The target was a YdcH family protein from Brevundimonas sp., possibly a single domain of it, and the binder was a 122-residue nanobody. The site was a mostly helical stretch in the C-terminal half of the target, where leucines and a tyrosine lie among charged residues.

Target sequence: NHRNVIPHGRHPGAQSTGPLDKEAQAMTIEARIRELGNRHRNLDTAIQKETTHPATDPLYLKSLKLRKLRLKEQIAGLERQSG

Starting nanobody: QVQLQESGGGSVQAGGSLKLSCAASGRTLSTYDVGWFRQAPGQDREFVATIDTDGGTHYADSVKGRFTISRDNAKNTGYLQMNSLKPEDTAVYYCAAIDVNPSDPGEGFTYWGQGTQVTVSS

Folding the sequences together gives this model.
């Protein structure tokens, strides 16, 4: 069953080439952009919460902001690749 | 809990090189951003470099071009290669594992190592 999925030596290696592979790759890129976008929004929330705390750790806050910048760069990179 | 141990510190002449290591135990480092920070006597701890889980890096302006951060997730270890060292690089260097994607955004945390001394003589 799929909980114990046998990715399946019997399945032809067809998953690695062909039109379905191209569409799967395109959906993977778009799904990746969506996932990174979700992470970026979650990080905005974390930054907002950290910023409003009187005992804010400024080094942790800086680390969150640097990661947010990287996420924007990653998303932009993937968008250029797909465009 | 992730536990971090820095190594590779020591004394070196100006212009020299050192490579710091940050070995993690308890949990895998692979889901954390890794950072290096430093603290000179009488000063606040300051940012040096970070490397994210996908390999992206940021550097403080004062170390750009001289320091290189890297990570080896298979060895559960982060690294800081320090070249062209200057006396002003003298500090205790701290490794950090940074939880930038906590399950609850208010529950994120930085795990700190105990630090390793770097002394650069002129």
């Amino acid at each position: 069953n799929h909980r114990n999925v046998i990715p399946h030596g019997r399945h032809p290696g067809a998953q690695s080439t062909g039109p379905l592979d191209k569409e799967a790759q395109a959906m993977t890129i778009e799904a990746r952009i969506r996932e990174l976008g979700n992470r970026h929004r979650n990080l905005d929330t974390a930054i907002q919460k950290e910023t409003t705390h009187p005992a804010t750790d400024p080094l942790y806050l800086k680390s969150l902001k640097l990661r947010k910048l990287r996420l924007k760069e990653q998303i932009a990179g993937l968008e250029r690749q797909s465009g | 809990q992730v536990q971090l141990q820095e190594s590779g510190g020591g004394s070196v002449q100006a212009g020299g090189s050192l490579k710091l290591s940050c070995a993690a135990s308890g949990r895998t480092l692979s889901t954390y951003d890794v950072g290096w920070f430093r603290q000179a006597p009488g000063q606040d701890r300051e940012f040096v470099a970070t490397i994210d889980t996908d390999g992206g890096t940021h550097y403080a302006d004062s170390v750009k071009g001289r320091f290189t951060i890297s990570r080896d997730n298979a060895k559960n270890t982060g690294y800081l290669q320090m070249n062209s060292l200057k006396p002003e690089d003298t500090a205790v260097y701290y490794c950090a594992a940074i939880d930038v994607n906590p399950s609850d955004p208010g529950e994120g945390f930085t795990y700190w190592g105990q630090g390793t001394q770097v002394t650069v003589s002129s």

Residues were numbered sequentially along each chain, not by an antibody scheme. All structures and effects on binding here came from prediction, so they are plausible estimates rather than measurements.

At the start, nanobody framework residues Phe37, Arg45 and Trp112 gathered around target Leu59, and Phe47 lay against target Lys62 and Leu66. Asp33 in CDR1 and Asp52 in CDR2 formed salt bridges to target Arg67, with Asp52 also reaching Arg70. In CDR3, Ile98 rested on target Tyr60 and Ser63. Each candidate carried mutations in the nanobody and was compared with the baseline, the best design up to that point.

Candidate 1, D99G/F109R/T110M in CDR3, outperformed the starting design in silico. Phe109 and Thr110 had only grazed target Tyr60. In a shifted pose, Arg109 lay against Tyr60 and formed a salt bridge with target Glu50, while Met110 covered target Leu59 and Tyr60. Gly99 kept the backbone hydrogen bond that Asp99 had made to Tyr60. Long, flexible side chains plausibly suited this patch, one supplying a complementary charge and the other a nonpolar surface, though no single mutation could be credited. All three entered the baseline.

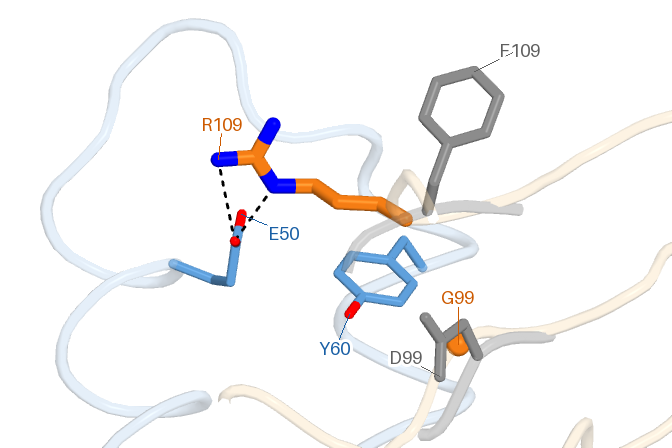
D99G and F109R near target Glu50 and Tyr60, with old side chains in gray, new ones in orange and target residues in blue. Each close-up shows one of several predicted models, with close polar atoms joined by dashes; the text follows the consensus of the predictions, so the two can differ.

Candidate 2, D52Y/V100A, was a predicted gain. In CDR2, Tyr52 gave up the aspartate's salt bridges to target Arg67 and Arg70, instead lying against Leu66 and Arg70 and hydrogen bonding to the Leu66 backbone. In CDR3, Val100 had made only marginal contacts, whereas Ala100 touched target Arg67 and made a backbone hydrogen bond to target Arg39. The pose moved, and nanobody Asp54 traded its salt bridges with target Arg32 and Arg39 for one with Arg70 and a hydrogen bond to Gln74. An aromatic ring can cover both a leucine and the aliphatic stem of an arginine, which may have outweighed the lost charge pairs. Both mutations were carried forward.

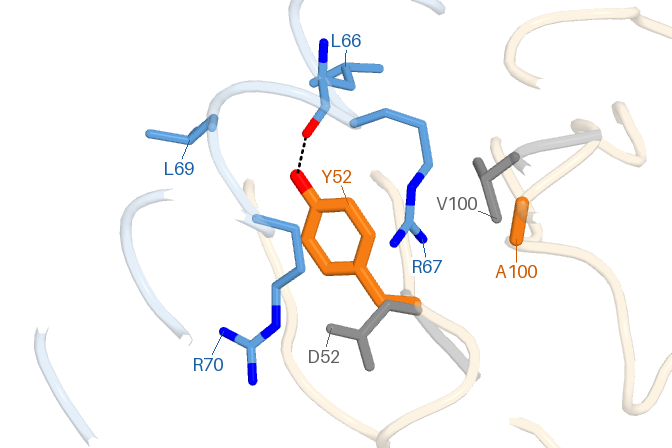
D52Y and V100A with target Leu66, Arg67, Leu69 and Arg70, the old binder overlaid on the new pose.

Candidate 3, D33L/H58D/G99A, ranked far worse. The complex could not be modelled with confidence, so only the old contacts offered clues. Leucine could not reproduce the salt bridge from Asp33 to target Arg67, and aspartate put a charge where His58 of CDR2 had covered target Leu66 and Leu69. Ala99 also restricted a flexible point in CDR3. Any of these could have mattered.

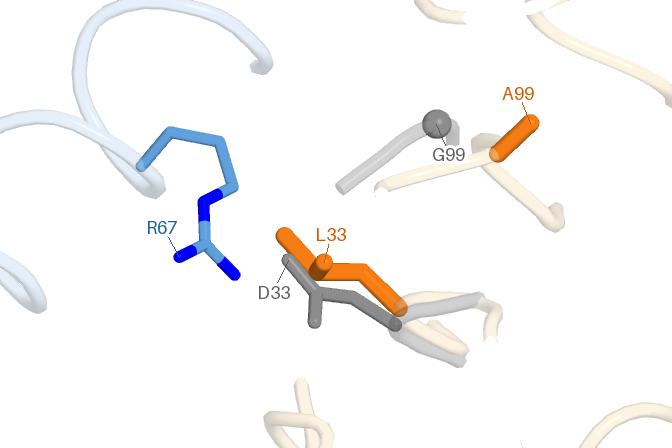
D33L and G99A near target Arg67, overlaid on the baseline pose.

Candidate 4, A100V/R109Q, underperformed in silico. Val100 still touched target Arg67, but the backbone hydrogen bond to target Arg39 disappeared as the pose shifted, along with the contacts of nanobody Thr50 with target Leu66 and His58 with Leu69. Arg109 only skimmed target Tyr60 in this baseline, and Gln109 did the same. The branched valine may have repositioned the loop, but its effect was not separated from the loss of charge at 109.

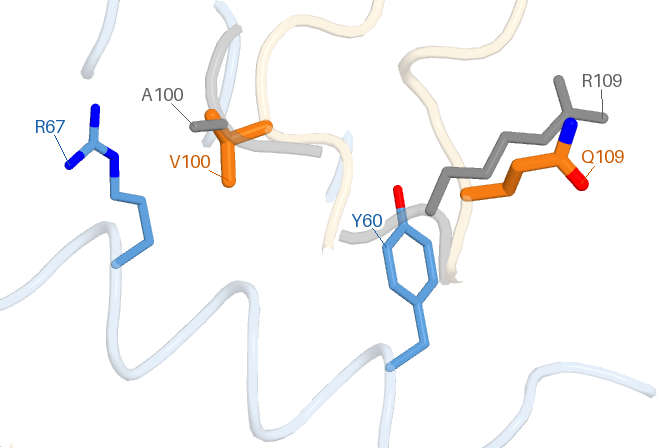
A100V and R109Q with target Tyr60 and Arg67, the old binder overlaid on the new pose.

Candidate 5, M110E, was predicted to be very harmful. Met110 had rested on target Leu59 and Ser63, and with glutamate no reliable complex emerged. The two side chains are similar in length, so the likely problem was a carboxylate pressed against a nonpolar patch, not far from target Asp57.

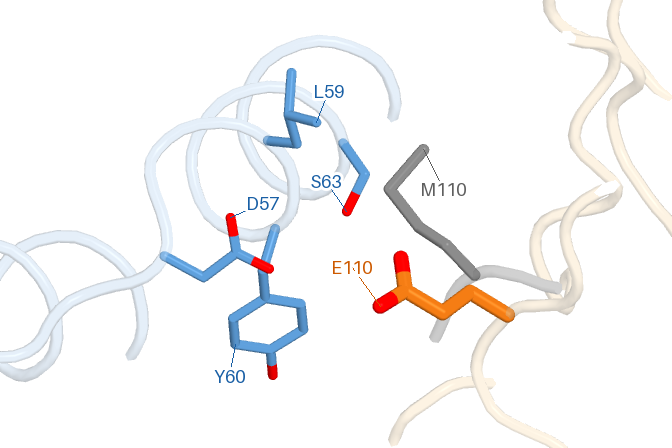
M110E among target Asp57, Leu59, Tyr60 and Ser63, overlaid on the baseline pose.

Candidate 6, G56N in CDR2, was predicted to be harmless but no better. Asn56 leaned on target Arg70, which the glycine had scarcely reached. The position evidently had room for a modest polar side chain, but the extra contact brought no clear benefit, and Gly56 stayed.

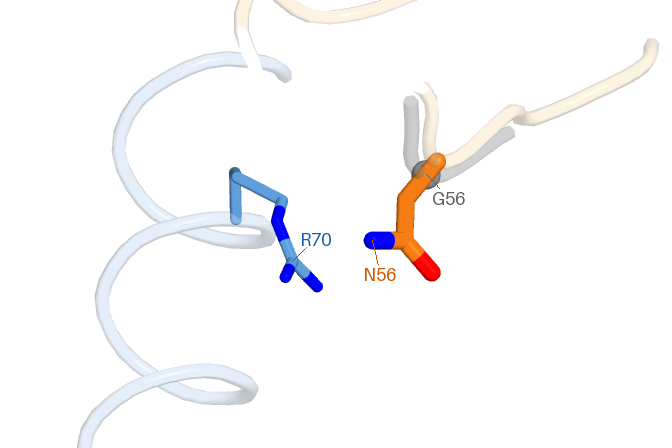
G56N beside target Arg70.

With candidate 7, T50N/D54L/G56T in CDR2, the modelled interface deteriorated sharply. No dependable placement was found. Leu54 could make neither the salt bridge to target Arg70 nor the side-chain hydrogen bond to Gln74 that Asp54 had provided. Asn50 was more polar than the threonine that had touched target Leu66, and Thr56 put a branched residue in place of glycine. Losing Asp54 was a plausible cause, though not an isolated one.

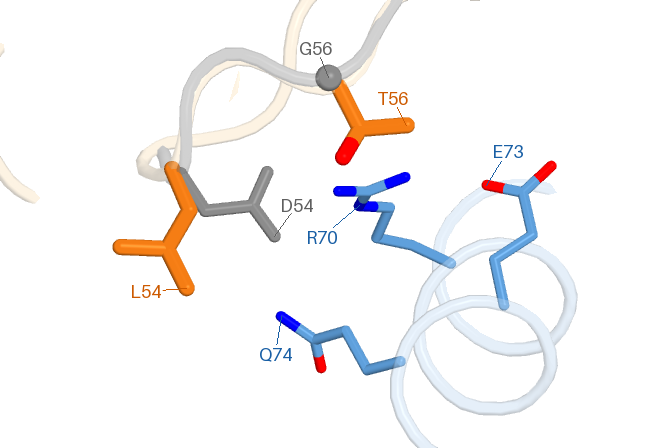
D54L and G56T near target Arg70, Glu73 and Gln74, overlaid on the baseline pose.

Candidate 8, G56S/G99H/G108L, was a large predicted loss. It replaced three glycines and left the binding mode uncertain. Gly56 and Gly99 had been at the fringes of target Arg70 and Arg67, respectively, while Gly108 had made a backbone hydrogen bond to target Ser63. Since position 56 had accepted asparagine, suspicion fell more on the bulky additions to CDR3, which may have crowded the helix or prevented the loop from bending as before.

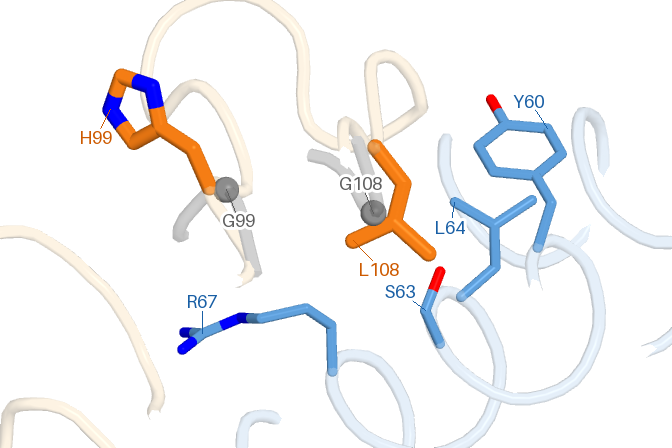
G108L and G99H near target Tyr60, Ser63, Leu64 and Arg67, overlaid on the baseline pose.

Candidate 9, E107Y in CDR3, underperformed badly in silico. Glu107 had formed a salt bridge with target Arg39 and lain against Leu43, whereas Tyr107 merely brushed Arg67. Nanobody Ala100 and Pro102 also lost hold of Arg39, and Gly108 lost its hydrogen bond to target Ser63. New contacts from Ile98, Gly99 and Met110 did not compensate. The glutamate seemed to anchor this arrangement of the loop.

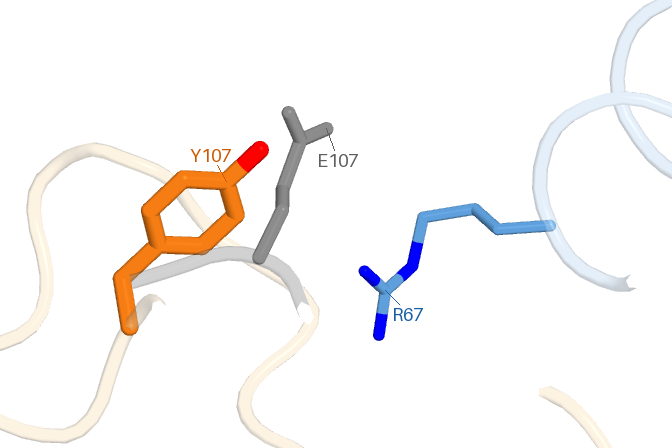
E107Y near target Arg67, the old binder overlaid on the new pose.

Candidate 10, T50V/Y52V/G56Y, ranked much worse. The prediction did not settle on a credible complex. Valine at 52 was probably too short to span target Leu66 and Arg70 as tyrosine had, and a ring added at 56 did not rescue the design. That ring, or the loss of the Thr50 hydroxyl near Leu66, could also have done harm.

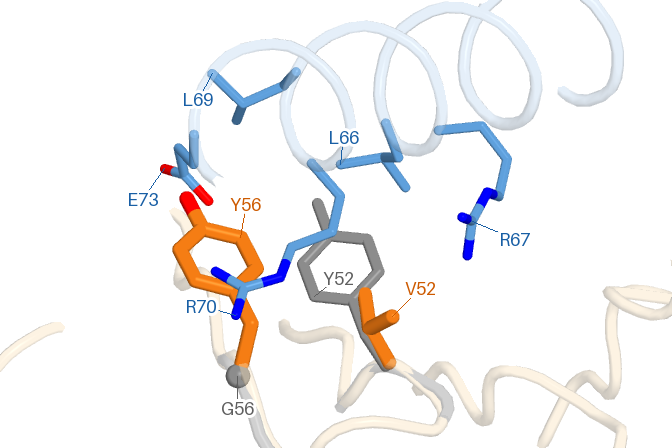
Y52V and G56Y with target Leu66, Arg67, Leu69, Arg70 and Glu73, overlaid on the baseline pose.

Candidate 11, T53Q in CDR2, ranked about level with the baseline. Threonine and glutamine both sat at the edge of target Arg67, and the only addition was a contact between nanobody Glu107 and that arginine. Position 53 appeared peripheral in this pose, and the mutation was not kept.

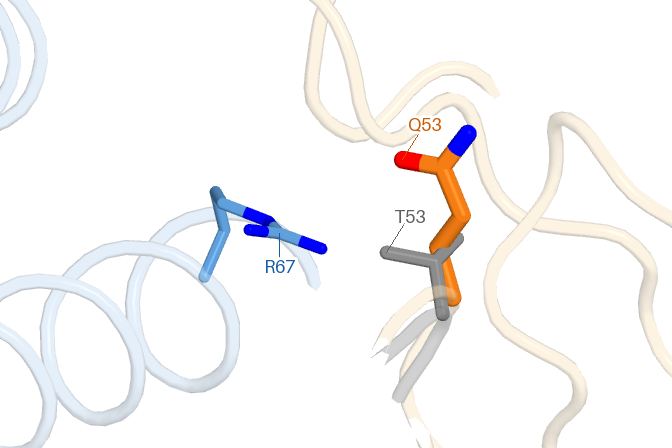
T53Q beside target Arg67.

Candidate 12, T53Y/D54N, was predicted to be strongly harmful. It yielded no trustworthy pose. Asparagine preserves the size of Asp54 and can still hydrogen bond, but it cannot form the salt bridge to target Arg70. Together with candidate 7, this suggested that the charge mattered, although the bulky Tyr53 near target Arg67 remained an alternative explanation.

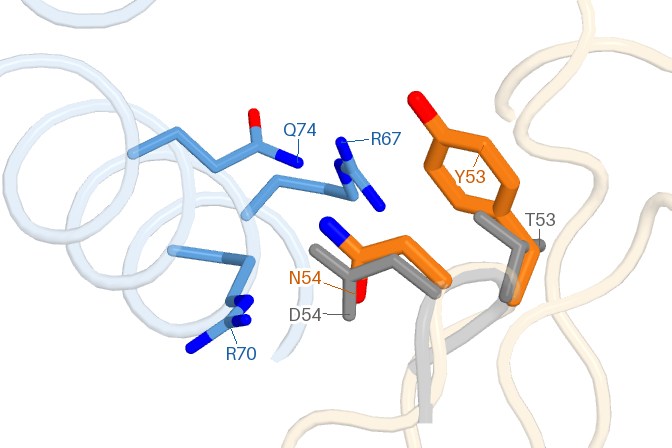
D54N and T53Y near target Arg67, Arg70 and Gln74, overlaid on the baseline pose.

Candidate 13, Y52D/A100V/R109H, gave a steep predicted loss. Two of the mutations restored starting residues, and the pose shifted back toward the earlier contacts. Asp52 again paired with target Arg67 and Arg70, while Asp54 left Arg70 and Gln74 for target Arg32. Val100 lacked the backbone hydrogen bond to target Arg39, and His109, like the arginine, hardly met target Tyr60. Recovering the salt bridges at 52 was not enough to offset the other changes.

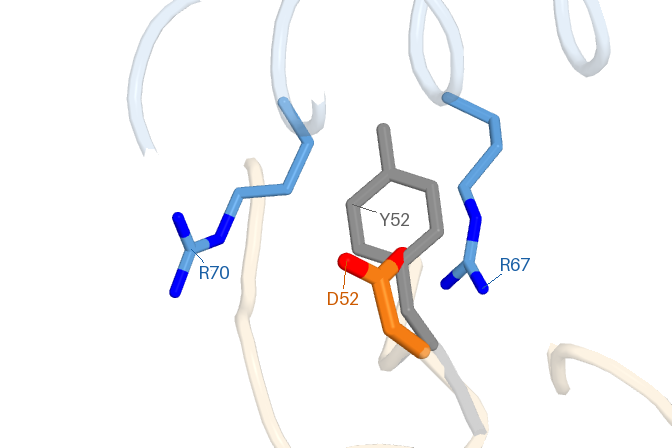
Y52D with target Arg67 and Arg70, the old binder overlaid on the new pose.

With candidate 14, Y52F, the modelled interface improved. Removing the hydroxyl sacrificed the hydrogen bond to the backbone of target Leu66, but the ring now lay against Arg67 as well as Leu66 and Arg70. In the adjusted pose, nanobody Ile98 settled onto target Tyr60 and Ser63, Asp54 drew closer to Gln74, and Arg109 again paired with Glu50. The hydrogen bond from Ala100 to target Arg39 was lost, as were the contacts of Thr50 with Leu66 and His58 with Leu69. This single mutation suggested that the ring was the useful part, perhaps fitting better without a hydroxyl to satisfy. Phe52 joined the baseline.

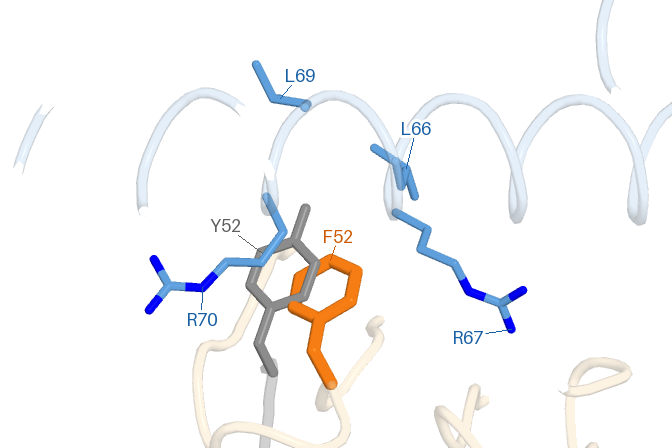
Y52F among target Leu66, Arg67, Leu69 and Arg70.

Candidate 15, I98D/R109N, fell far below the new baseline in the ranking. Its placement on the target was unreliable. Ile98 had covered target Tyr60 and Ser63, with its backbone hydrogen bonded to Arg67, and Arg109 had lain on Tyr60 while pairing with Glu50. The short, polar replacements probably stripped cover from Tyr60, and Asn109 could not keep the salt bridge.

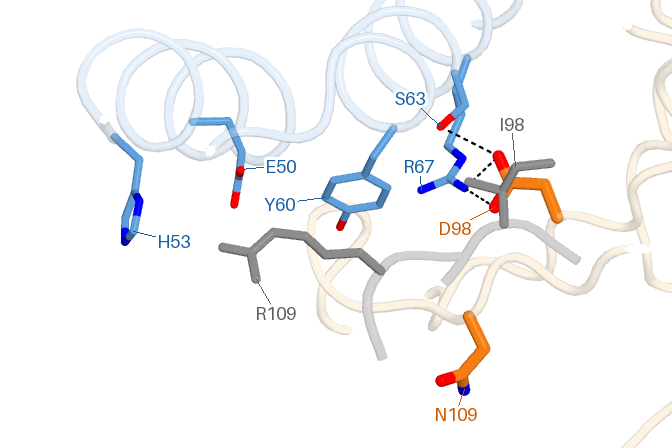
I98D and R109N with target Glu50, His53, Tyr60, Ser63 and Arg67.

Candidate 16, F52D, was predicted to be severely harmful. Without the ring against target Leu66, Arg67 and Arg70, no convincing complex formed. Aspartate looks like a natural partner for two arginines, but this isolated change suggested that covering their stems and the neighbouring leucine was worth more than matching their charge.

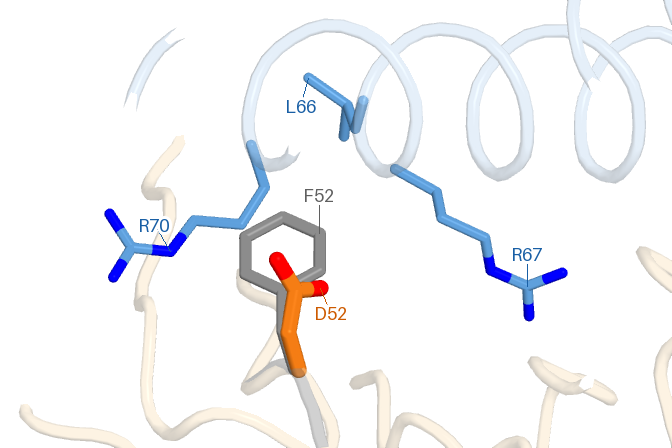
F52D near target Leu66, Arg67 and Arg70, overlaid on the baseline pose.

Candidate 17, T50L/F52R/I98F, underperformed by a wide margin in silico. The pose was again uncertain. Arg52 replaced the ring with a positive charge beside target Arg67 and Arg70, where repulsion would be expected. Phe98 may have been too large for the isoleucine's place against target Tyr60 and Ser63, and Leu50 added bulk where threonine had only grazed Leu66. Their shares of the loss could not be separated.

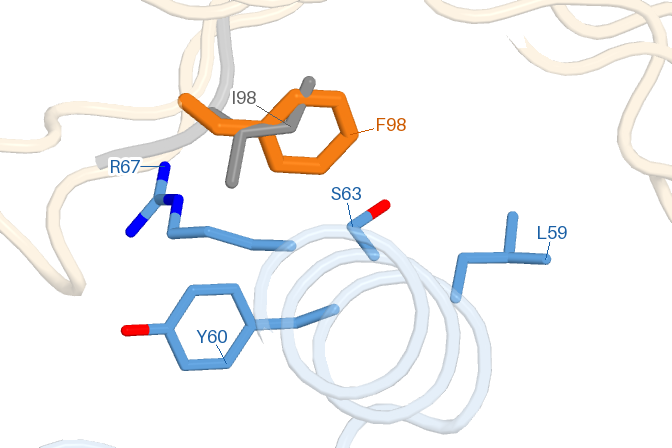
I98F near target Leu59, Tyr60, Ser63 and Arg67, overlaid on the baseline pose.

Candidate 18, I98K, was a heavy predicted loss. It gave no well-defined complex. Lysine exchanged a compact, branched hydrocarbon on target Tyr60 and Ser63 for a flexible chain carrying a positive charge near Arg67. With the aspartate and phenylalanine variants, which came with other mutations, this pointed to a site suited to a medium-sized aliphatic residue.

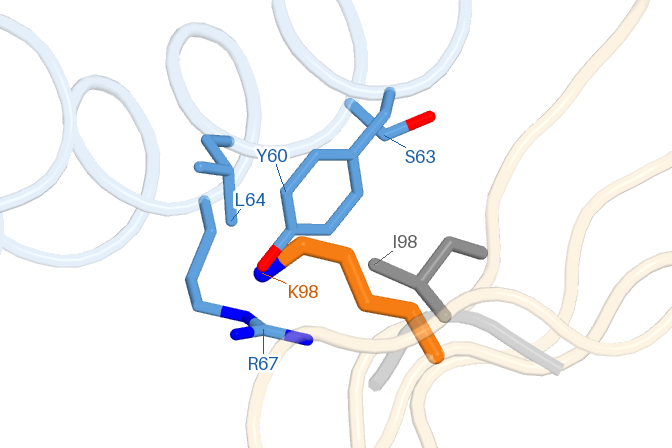
I98K with target Tyr60, Ser63, Leu64 and Arg67, overlaid on the baseline pose.

The best design overall was candidate 14, carrying D52F/D99G/V100A/F109R/T110M relative to the start. It ranked far better than the starting nanobody, and its interface was predicted with confidence.

Final nanobody: QVQLQESGGGSVQAGGSLKLSCAASGRTLSTYDVGWFRQAPGQDREFVATIFTDGGTHYADSVKGRFTISRDNAKNTGYLQMNSLKPEDTAVYYCAAIGANPSDPGEGRMYWGQGTQVTVSS

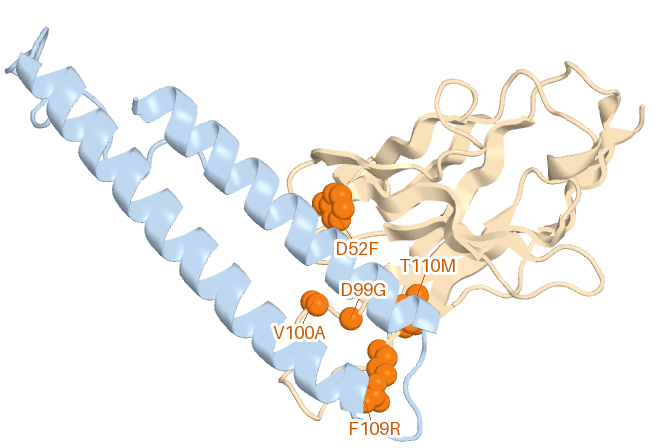
The final complex, with the target in pale blue, the nanobody in pale orange and side chains that differ from the start as orange spheres.

The predictions favored nonpolar cover along the target helix, flanked by well-placed charges. The clearest preferences on the nanobody were phenylalanine at 52 against target Leu66, Arg67 and Arg70, isoleucine at 98 on Tyr60 and Ser63, and methionine at 110 on the patch around Leu59 and Tyr60. Framework Phe37, Arg45, Phe47 and Trp112, never varied, completed the cover of target Leu59, Lys62 and Leu66, helped by His58. The favored charge pairs were nanobody Asp33 with target Arg67, Asp54 with Arg70, and Arg109 with Glu50, with small residues at 99, 100 and 108, though these were only tested in combinations. Glu107 was worth keeping in the pose where it met target Arg39, while positions 53 and 56 each tolerated a polar amide without gain. The predictions argued against charged residues at 52, 98 or 110, against bulk at the CDR3 glycines, and against giving up an aromatic contact just to add salt bridges.